# Shaping a minibinder against a Pseudoxanthomonas DUF3168 protein

How can a small helical protein cover exposed aromatic and aliphatic side chains while accommodating the glutamates and polar backbone beside them? That is the problem posed by this site on a DUF3168 domain-containing protein from Pseudoxanthomonas. Burying nonpolar surface is generally favorable, but polar groups that lose their water need new partners.

Target sequence: MFPPIYQLVAADAACKAVLGTPPRCYFGLAEENAARPYVVWHLAGGSPENLLDGPPPHDHFAGQVDIVADDQTSYIAAVTAVRAALERVGNVTSYNPGGKNAETGRLEYSFDAEFHVTR

Starting minibinder, 82 residues: SSIRRLVREAYRVLSRIAEDYDDTGIQVFGAVLYKLMINVNDEKEFKEQLRNYAEKFIEEYKDDEEIVKAFKEVLKIIDKFD

The predicted pose of the binder on its target:
């Protein structure tokens, strides 16, 4: 039903090379002190009340994806690999090639990925 | 903060039960959890709202034993962080 962000990342060789096997790809929130680079994702859209009524009535699924890295090299590698893996099936619809998080010292990149469900 | 610790524990439980993350109910509840975390700053209010949503999801997905198990674990986590 939903295109699975985790499964796309876990099946991709470039993603595994950067994120490990099984990949550091976390639903919702990473483990505290998780190794970098890692991915965090969750279903995007709606208010909490609207989400209770089940999936959206549209043919689209959107996920918000965040990538966190310690250095520029792993940052570029992780962003490149993850976007490519998700773009094989869906579309990246917005992105923020952020920068260094002042509180953590880590590099961050965020984007939305949209997937169309075939009827 | 205690909200963030509670949220991390809740996601850990949801992830353990939804091994491949393809369950619609788990994904939707995960989105609810995220939205509450960023919008609700008061710990007591956060817990009350999260409990209410978990109970609503248990009723909505009552025929899916694994999803119900996940949401019941979230209720236990809320009680632990009192």
């Amino acid at each position: 039903m939903f295109p699975p962000i985790y499964q796309l990342v876990a099946a991709d060789a470039a993603c595994k090379a950067v994120l490990g096997t099984p990949p550091r790809c976390y639903f919702g929130l990473a483990e505290e002190n998780a190794a970098r680079p890692y991915v965090v994702w969750h279903l995007a859209g709606g208010s909490p009340e609207n989400l209770l009524d089940g999936p959206p009535p549209h043919d689209h699924f959107a996920g918000q994806v965040d990538i966190v890295a310690d250095d520029q090299t792993s940052y570029i590698a992780a962003v490149t690999a993850v976007r490519a893996a998700l773009e094989r099936v869906g579309n990246v619809t917005s992105y923020n090639p952020g920068g260094k998080n002042a509180e953590t010292g880590r590099l961050e990149y965020s984007f939305d990925a949209e997937f169309h469900v075939t009827r | 903060s205690s909200i963030r610790r509670l949220v991390r524990e809740a996601y850990r439980v949801l992830s353990r039960i939804a091994e491949d993350y393809d369950d619609t109910g788990i994904q939707v509840f995960g989105a609810v959890l995220y939205k509450l975390m960023i919008n609700v700053n008061d710990e007591k209010e956060f817990k009350e709202q999260l409990r209410n949503y978990a109970e609503k999801f248990i009723e909505e997905y009552k025929d899916d034993e694994e999803i119900v198990k996940a949401f019941k674990e979230v209720l236990k986590i809320i009680d632990k962080f009192d």

Nothing here was measured; structures and outcomes alike are computed predictions. Each design makes one or more replacements in the parent, the best binder so far, and is compared with it.

## 1. V28S

Predicted binding with V28S worsens. The replacement trades a branched nonpolar side chain in binder helix 2 for a small hydroxyl-bearing one. Neither version is placed reliably on the target, so contacts cannot explain the difference. The starting design remains the parent.

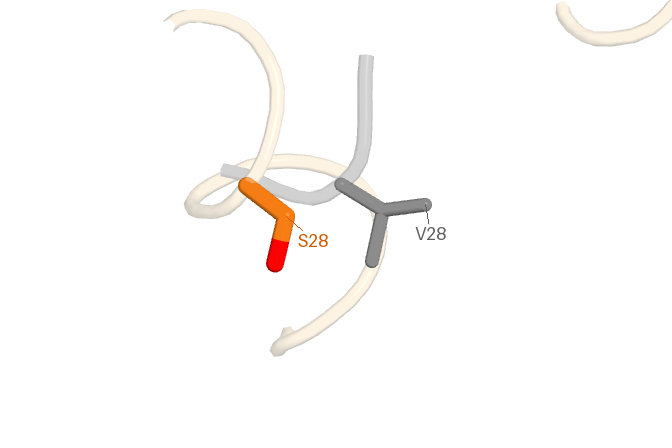
V28S is shown with the old binder laid onto the new pose, the old side chain gray and the new orange; target residues, blue in close-ups, are too distant to appear here. Here and below, any dashes link polar atoms that lie close in one sampled model; the discussion ignores those that don't recur across predictions.

## 2. Y11L

Per the model, binding after Y11L moves downward relative to the parent. Leucine keeps this position in binder helix 1 hydrophobic but gives up the ring and hydroxyl. Both poses are too uncertain to identify a lost contact, and the tyrosine stays.

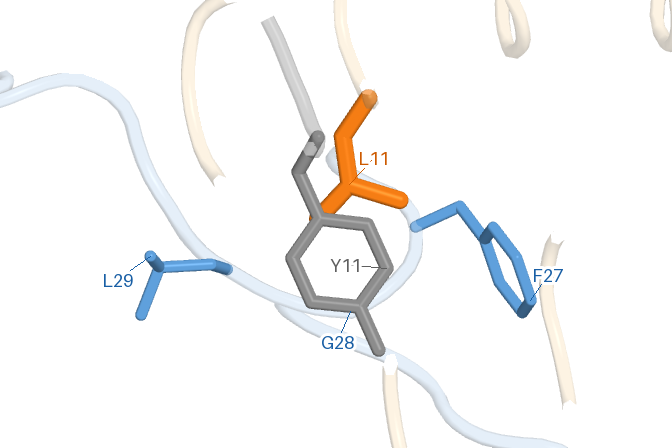
Y11L is shown with target F27, G28 and L29.

## 3. Y34R

With Y34R in place, the binder is predicted to outperform the parent. Where the tyrosine version has no dependable pose, the arginine in helix 2 lies against target H42 and hydrogen-bonds to it. Its long stem and hydrogen-donating tip plausibly help fix the helix on this target strand. This design becomes the parent.

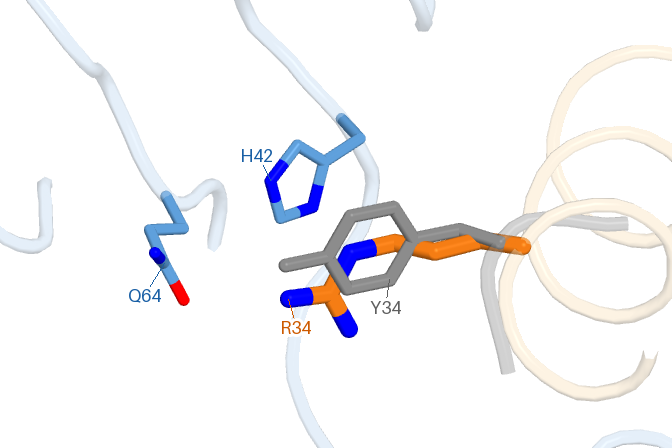
Y34R is shown with target H42 and Q64.

## 4. Y11S+L14I+K35N

Predicted binding with Y11S+L14I+K35N worsens sharply. In the parent's helix 1, Y11 covers target F27, G28 and L29, and binder L14 also meets target F27. Binder K35, in helix 2, rests on target P48 and forms a salt bridge with target E49.

The variant cannot be placed reliably. Serine removes a broad ring, isoleucine moves a branch toward the backbone, and asparagine loses reach and charge. Any of these could contribute, and none is kept.

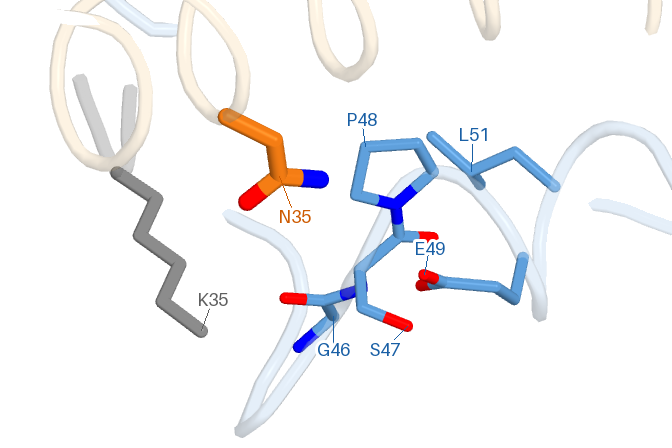
K35N is shown with target residues including P48, E49 and L51.

## 5. Q27R

The model puts binding after Q27R far below the parent's. Binder Q27, in helix 2, sits against the rings of target F27 and F61; with arginine, the pose becomes uncertain. A longer, charged side chain is probably hard to accommodate among these nonpolar groups. The parent stands.

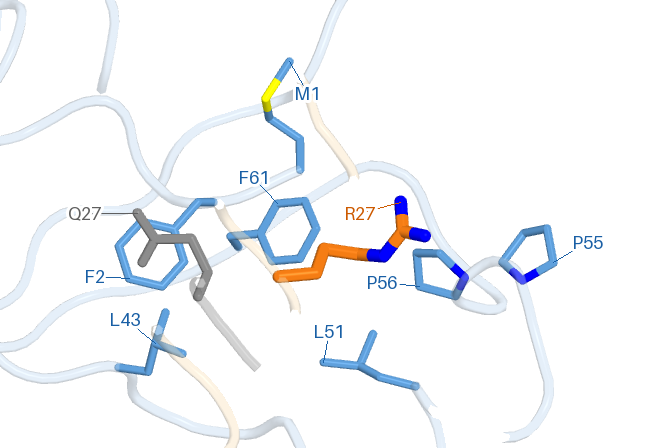
Q27R is shown with target residues including F2, L43, L51 and F61.

## 6. E19N+Q27I+E65P

With E19N+Q27I+E65P in place, the binder is predicted to outperform the parent by a wide margin. Binder position 27 goes from contacting target F27 and F61 to nestling among target F2, F27, W41 and L43. In binder helix 1, N19 keeps the glutamate's contact with target Y6 and its backbone hydrogen bond to target Q7. Position 65, in helix 4, has no persistent target contact before or after.

Isoleucine's fit to a hydrophobic patch is an attractive explanation, but no design isolates it, and removing two negative charges or adding a proline could also matter. All three replacements carry forward.

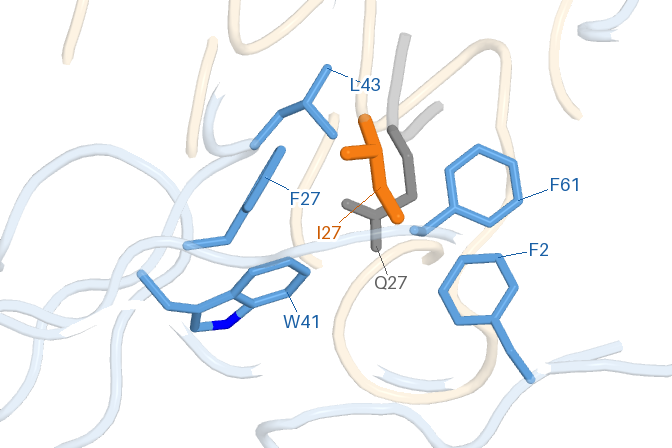
Q27I is shown with target F2, F27, W41, L43 and F61.

## 7. R8L+Y21L+K56T

Computed binding with R8L+Y21L+K56T worsens greatly. Binder R8, in helix 1, runs along target L29, E31 and E32 and hydrogen-bonds to the backbone of target A30. The binder's loop residue Y21 only grazes target P4, as its helix 3 residue K56 does target L52.

The variant has no trustworthy pose. Leucine cannot reproduce arginine's hydrogen bond or complement the glutamates, making R8L a reasonable but unproven suspect. The parent is retained.

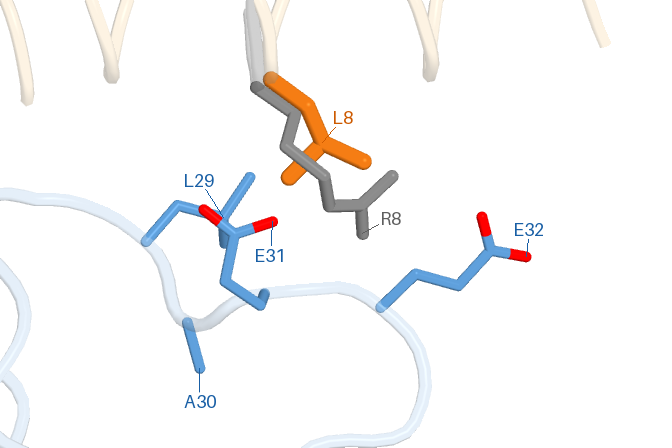
R8L is shown with target L29, A30, E31 and E32, the variant laid onto the parent's pose.

## 8. S15V

Per the model, binding after S15V moves steeply downward from the parent. Binder S15, in helix 1, only brushes target F27, yet valine leaves the complex without a clear arrangement. So light a contact does not explain the loss, though valine's branching might crowd the interface or strain the helix. Serine stays.

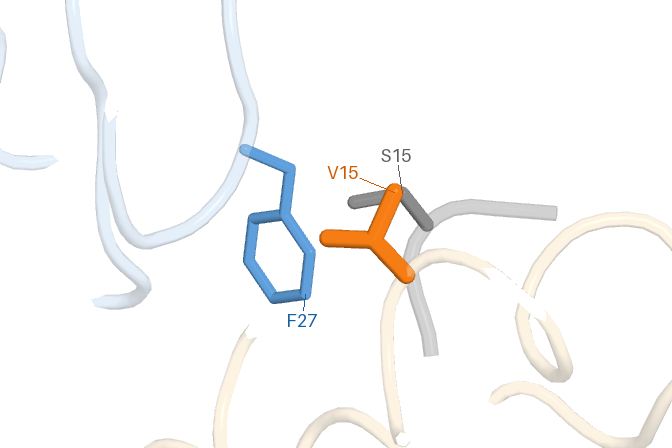
S15V is shown with target F27.

## 9. R8S+N19R+D23N

With R8S+N19R+D23N in place, the binder is expected to fall far short of the parent. Binder S8 just reaches target L29, losing arginine's contacts with target E31 and E32 and its hydrogen bond to target A30. Binder R19 preserves the contacts with target Y6 and Q7, while loop position 23 goes from no steady contact to skimming target F2.

The visible losses center on position 8, suggesting that serine is too short for this acidic loop, although the other replacements may share responsibility. None is adopted.

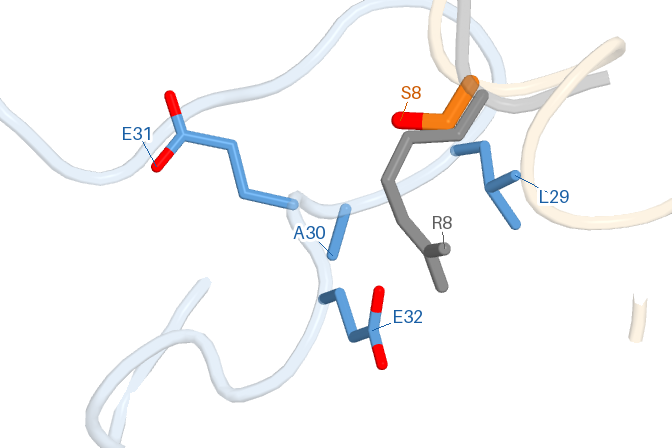
R8S is shown with target L29, A30, E31 and E32.

## 10. V28L

Modelled binding with V28L worsens greatly. Binder V28 presses against target L51, whereas the leucine variant has no reliable placement. Both side chains are hydrophobic, so size or shape probably matters. Together with the earlier serine result, this suggests a preference for a compact nonpolar group. Valine stays.

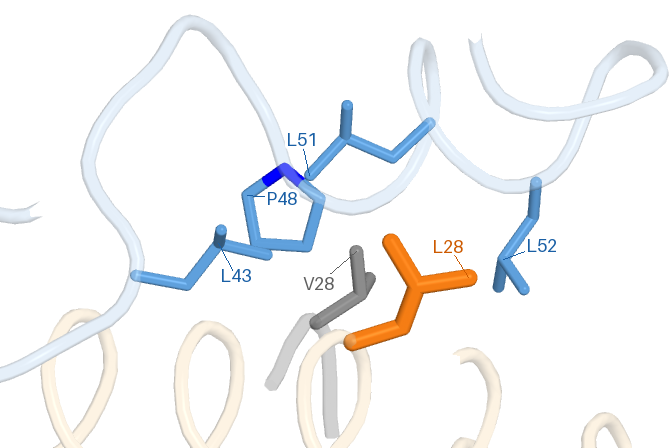
V28L is shown with target L43, P48, L51 and L52.

## 11. V7Y+K35D+Y61E

The model places binding after V7Y+K35D+Y61E far below the parent's. Binder V7, in helix 1, lightly touches target L29; binder K35 pairs with target E49; and binder Y61, in helix 3, has no lasting target contact.

The new pose is uncertain. Aspartate could turn the salt bridge into repulsion, but added bulk at position 7 or an effect of position 61 on the fold could also contribute. The parent is unchanged.

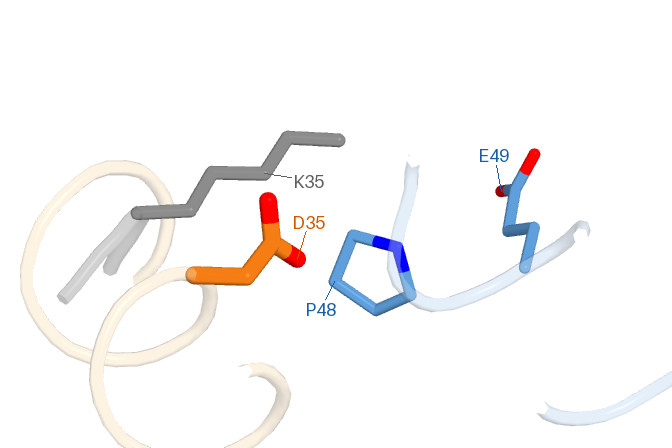
K35D is shown with target P48 and E49.

## 12. I26V+I27L+F57A

With I26V+I27L+F57A in place, the binder is predicted to underperform the parent severely. In the parent's helix 2, I26 grazes target F27 and I27 sits among target F2, F27, W41 and L43. Binder F57, in helix 3, leans on target L52.

No dependable pose remains. All three positions stay nonpolar, but two shrink and one changes its branching, which may loosen the interface or the binder's own core. Their effects cannot be separated, and all are discarded.

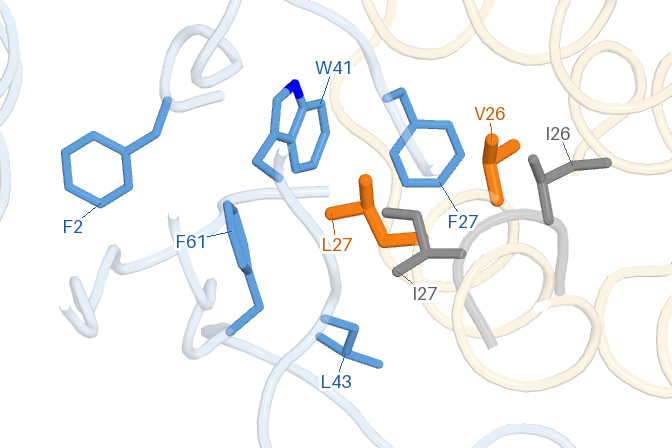
I27L and I26V are shown with target F2, F27, W41, L43 and F61.

## 13. R4Q+R8G+V28Q

Predicted binding with R4Q+R8G+V28Q worsens sharply. In the parent, R4 of helix 1 meets target L29, R8 spans the same target loop, and V28 contacts target L51. The variant's contacts cannot be assigned. Glycine removes a side chain and tends to destabilize helices, while the glutamines remove a positive charge and put a polar group at a nonpolar contact. Each could be costly, and the parent stays.

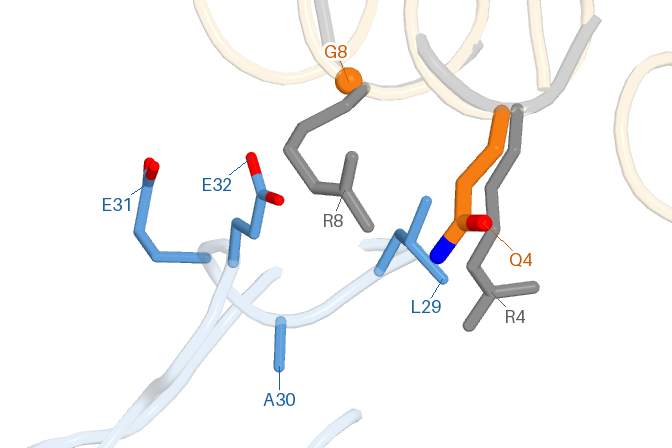
R8G and R4Q are shown with target L29, A30, E31 and E32, the variant laid onto the parent's pose.

## 14. R4H+R8E+D22S

Per the model, binding after R4H+R8E+D22S drops far below the parent's. Both original arginines contact the target loop around L29. Binder D22, itself in a loop, lies against target F2 and P4 and hydrogen-bonds to the backbone of target I5.

The variant finds no convincing pose. Glutamate at position 8 may repel target E31 and E32, although the shorter side chains at 4 and 22 could also forfeit contacts. None carries forward.

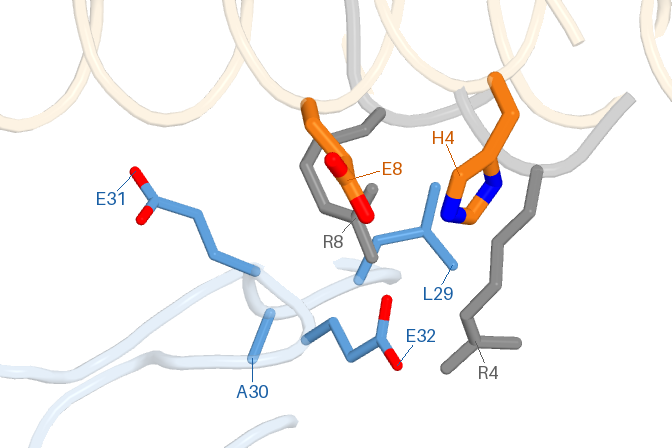
R8E and R4H are shown with target L29, A30, E31 and E32.

## 15. D20E

With D20E in place, the binder roughly matches the parent in the prediction. Binder D20, in helix 1, brushes target P4 and Q7; glutamate brushes only Q7. Keeping the charge while adding a methylene seems to matter little at this peripheral position. The parent keeps aspartate.

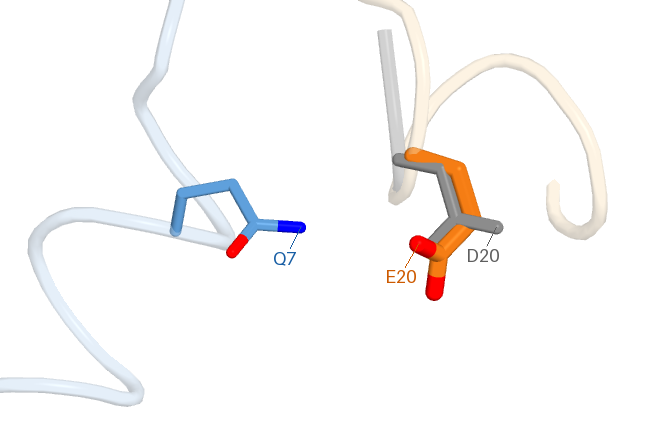
D20E is shown with target Q7.

## 16. D22N

Predicted binding with D22N improves. This binder loop residue still lies against target F2 and P4, but its hydrogen bond moves from the backbone of target I5 to that of F2. Meanwhile, binder I27 exchanges its contact with target F2 for one with target F61.

Asparagine is similar in size to aspartate, but is neutral and can donate hydrogen bonds, which may suit backbone surrounded by nonpolar side chains. The replacement is kept.

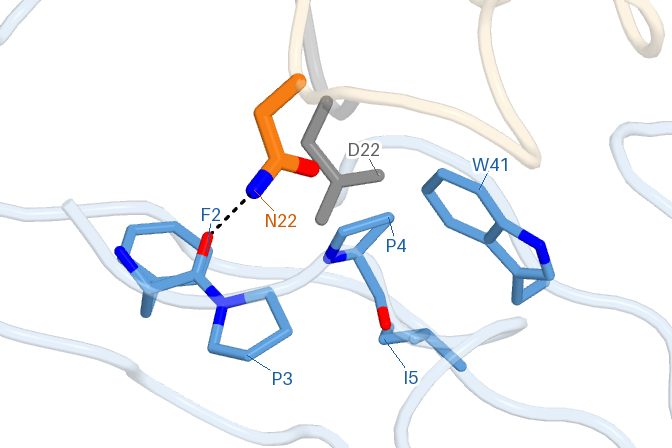
D22N is shown with target F2, P3, P4, I5 and W41.

## 17. Y53T+K56P+F57Y

Per the model, binding after Y53T+K56P+F57Y moves downward relative to the parent. All three sit in binder helix 3. Position 53 trades a faint contact with target E49 for one with target L52. Binder K56 and F57 both rest on L52 in the parent, but P56 has no steady partner and Y57 only skims target L51.

Reduced coverage of target L52 may explain the decline, and proline could also disturb the helix. The parent stands.

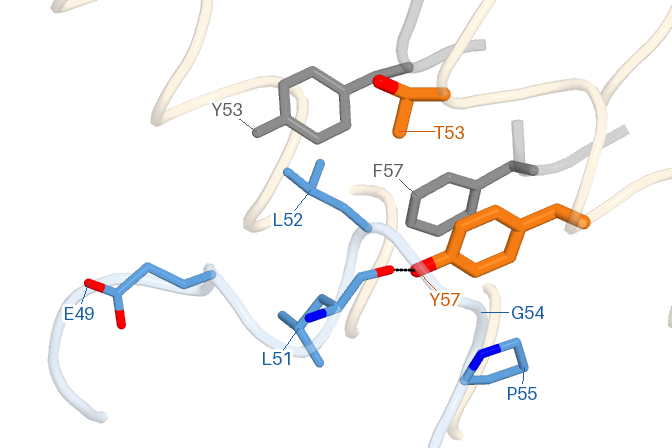
F57Y and Y53T are shown with target residues including E49, L51 and L52.

## What this target wants from a binder

The best design overall is design 16, carrying E19N+D22N+Q27I+Y34R+E65P. Its predicted binding is far better than the starting design's, and its interface is modelled with confidence.

Final sequence: SSIRRLVREAYRVLSRIANDYNDTGIIVFGAVLRKLMINVNDEKEFKEQLRNYAEKFIEEYKDDPEIVKAFKEVLKIIDKFD

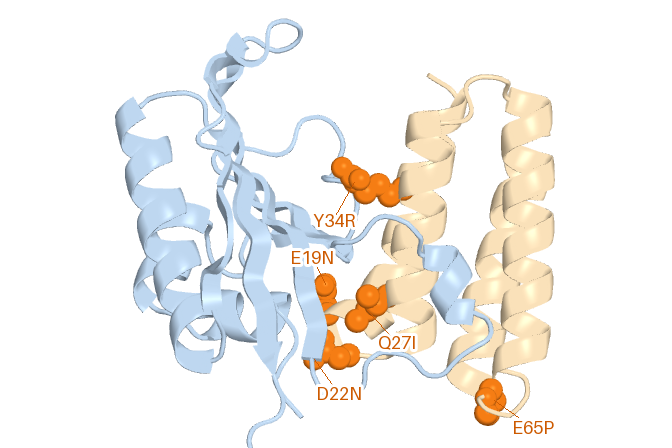
The whole final complex is shown with the target pale blue, the binder pale orange and side chains that differ from the start as orange spheres.

The predictions favor closely fitted nonpolar side chains over the target's hydrophobic surface. Binder Y11, L14 and A18 gather around target F27, while binder I27 meets target W41, L43 and F61. Compact V28 on the binder contacts target P48 and L51, and binder K56 and F57 cover target L52.

Around that surface, they favor long, positive side chains and small neutral amides. Binder R8 lies along the target's acidic loop, where binder R12 forms a salt bridge with target E31. Binder K35 rests on target P48, though its earlier salt bridge is absent from the final model, and binder N19 meets target Y6 and Q7. The clearest evidence, from single replacements, supports arginine at 34 against target H42 and asparagine at 22 beside the backbone of target F2.

The predictions disfavor arginine at binder position 27, serine or leucine at 28, leucine at 11 and valine at 15. With less certainty, because these replacements come in groups, they also argue against removing binder R8, making position 35 acidic, shrinking binder F57 or putting proline in helix 3.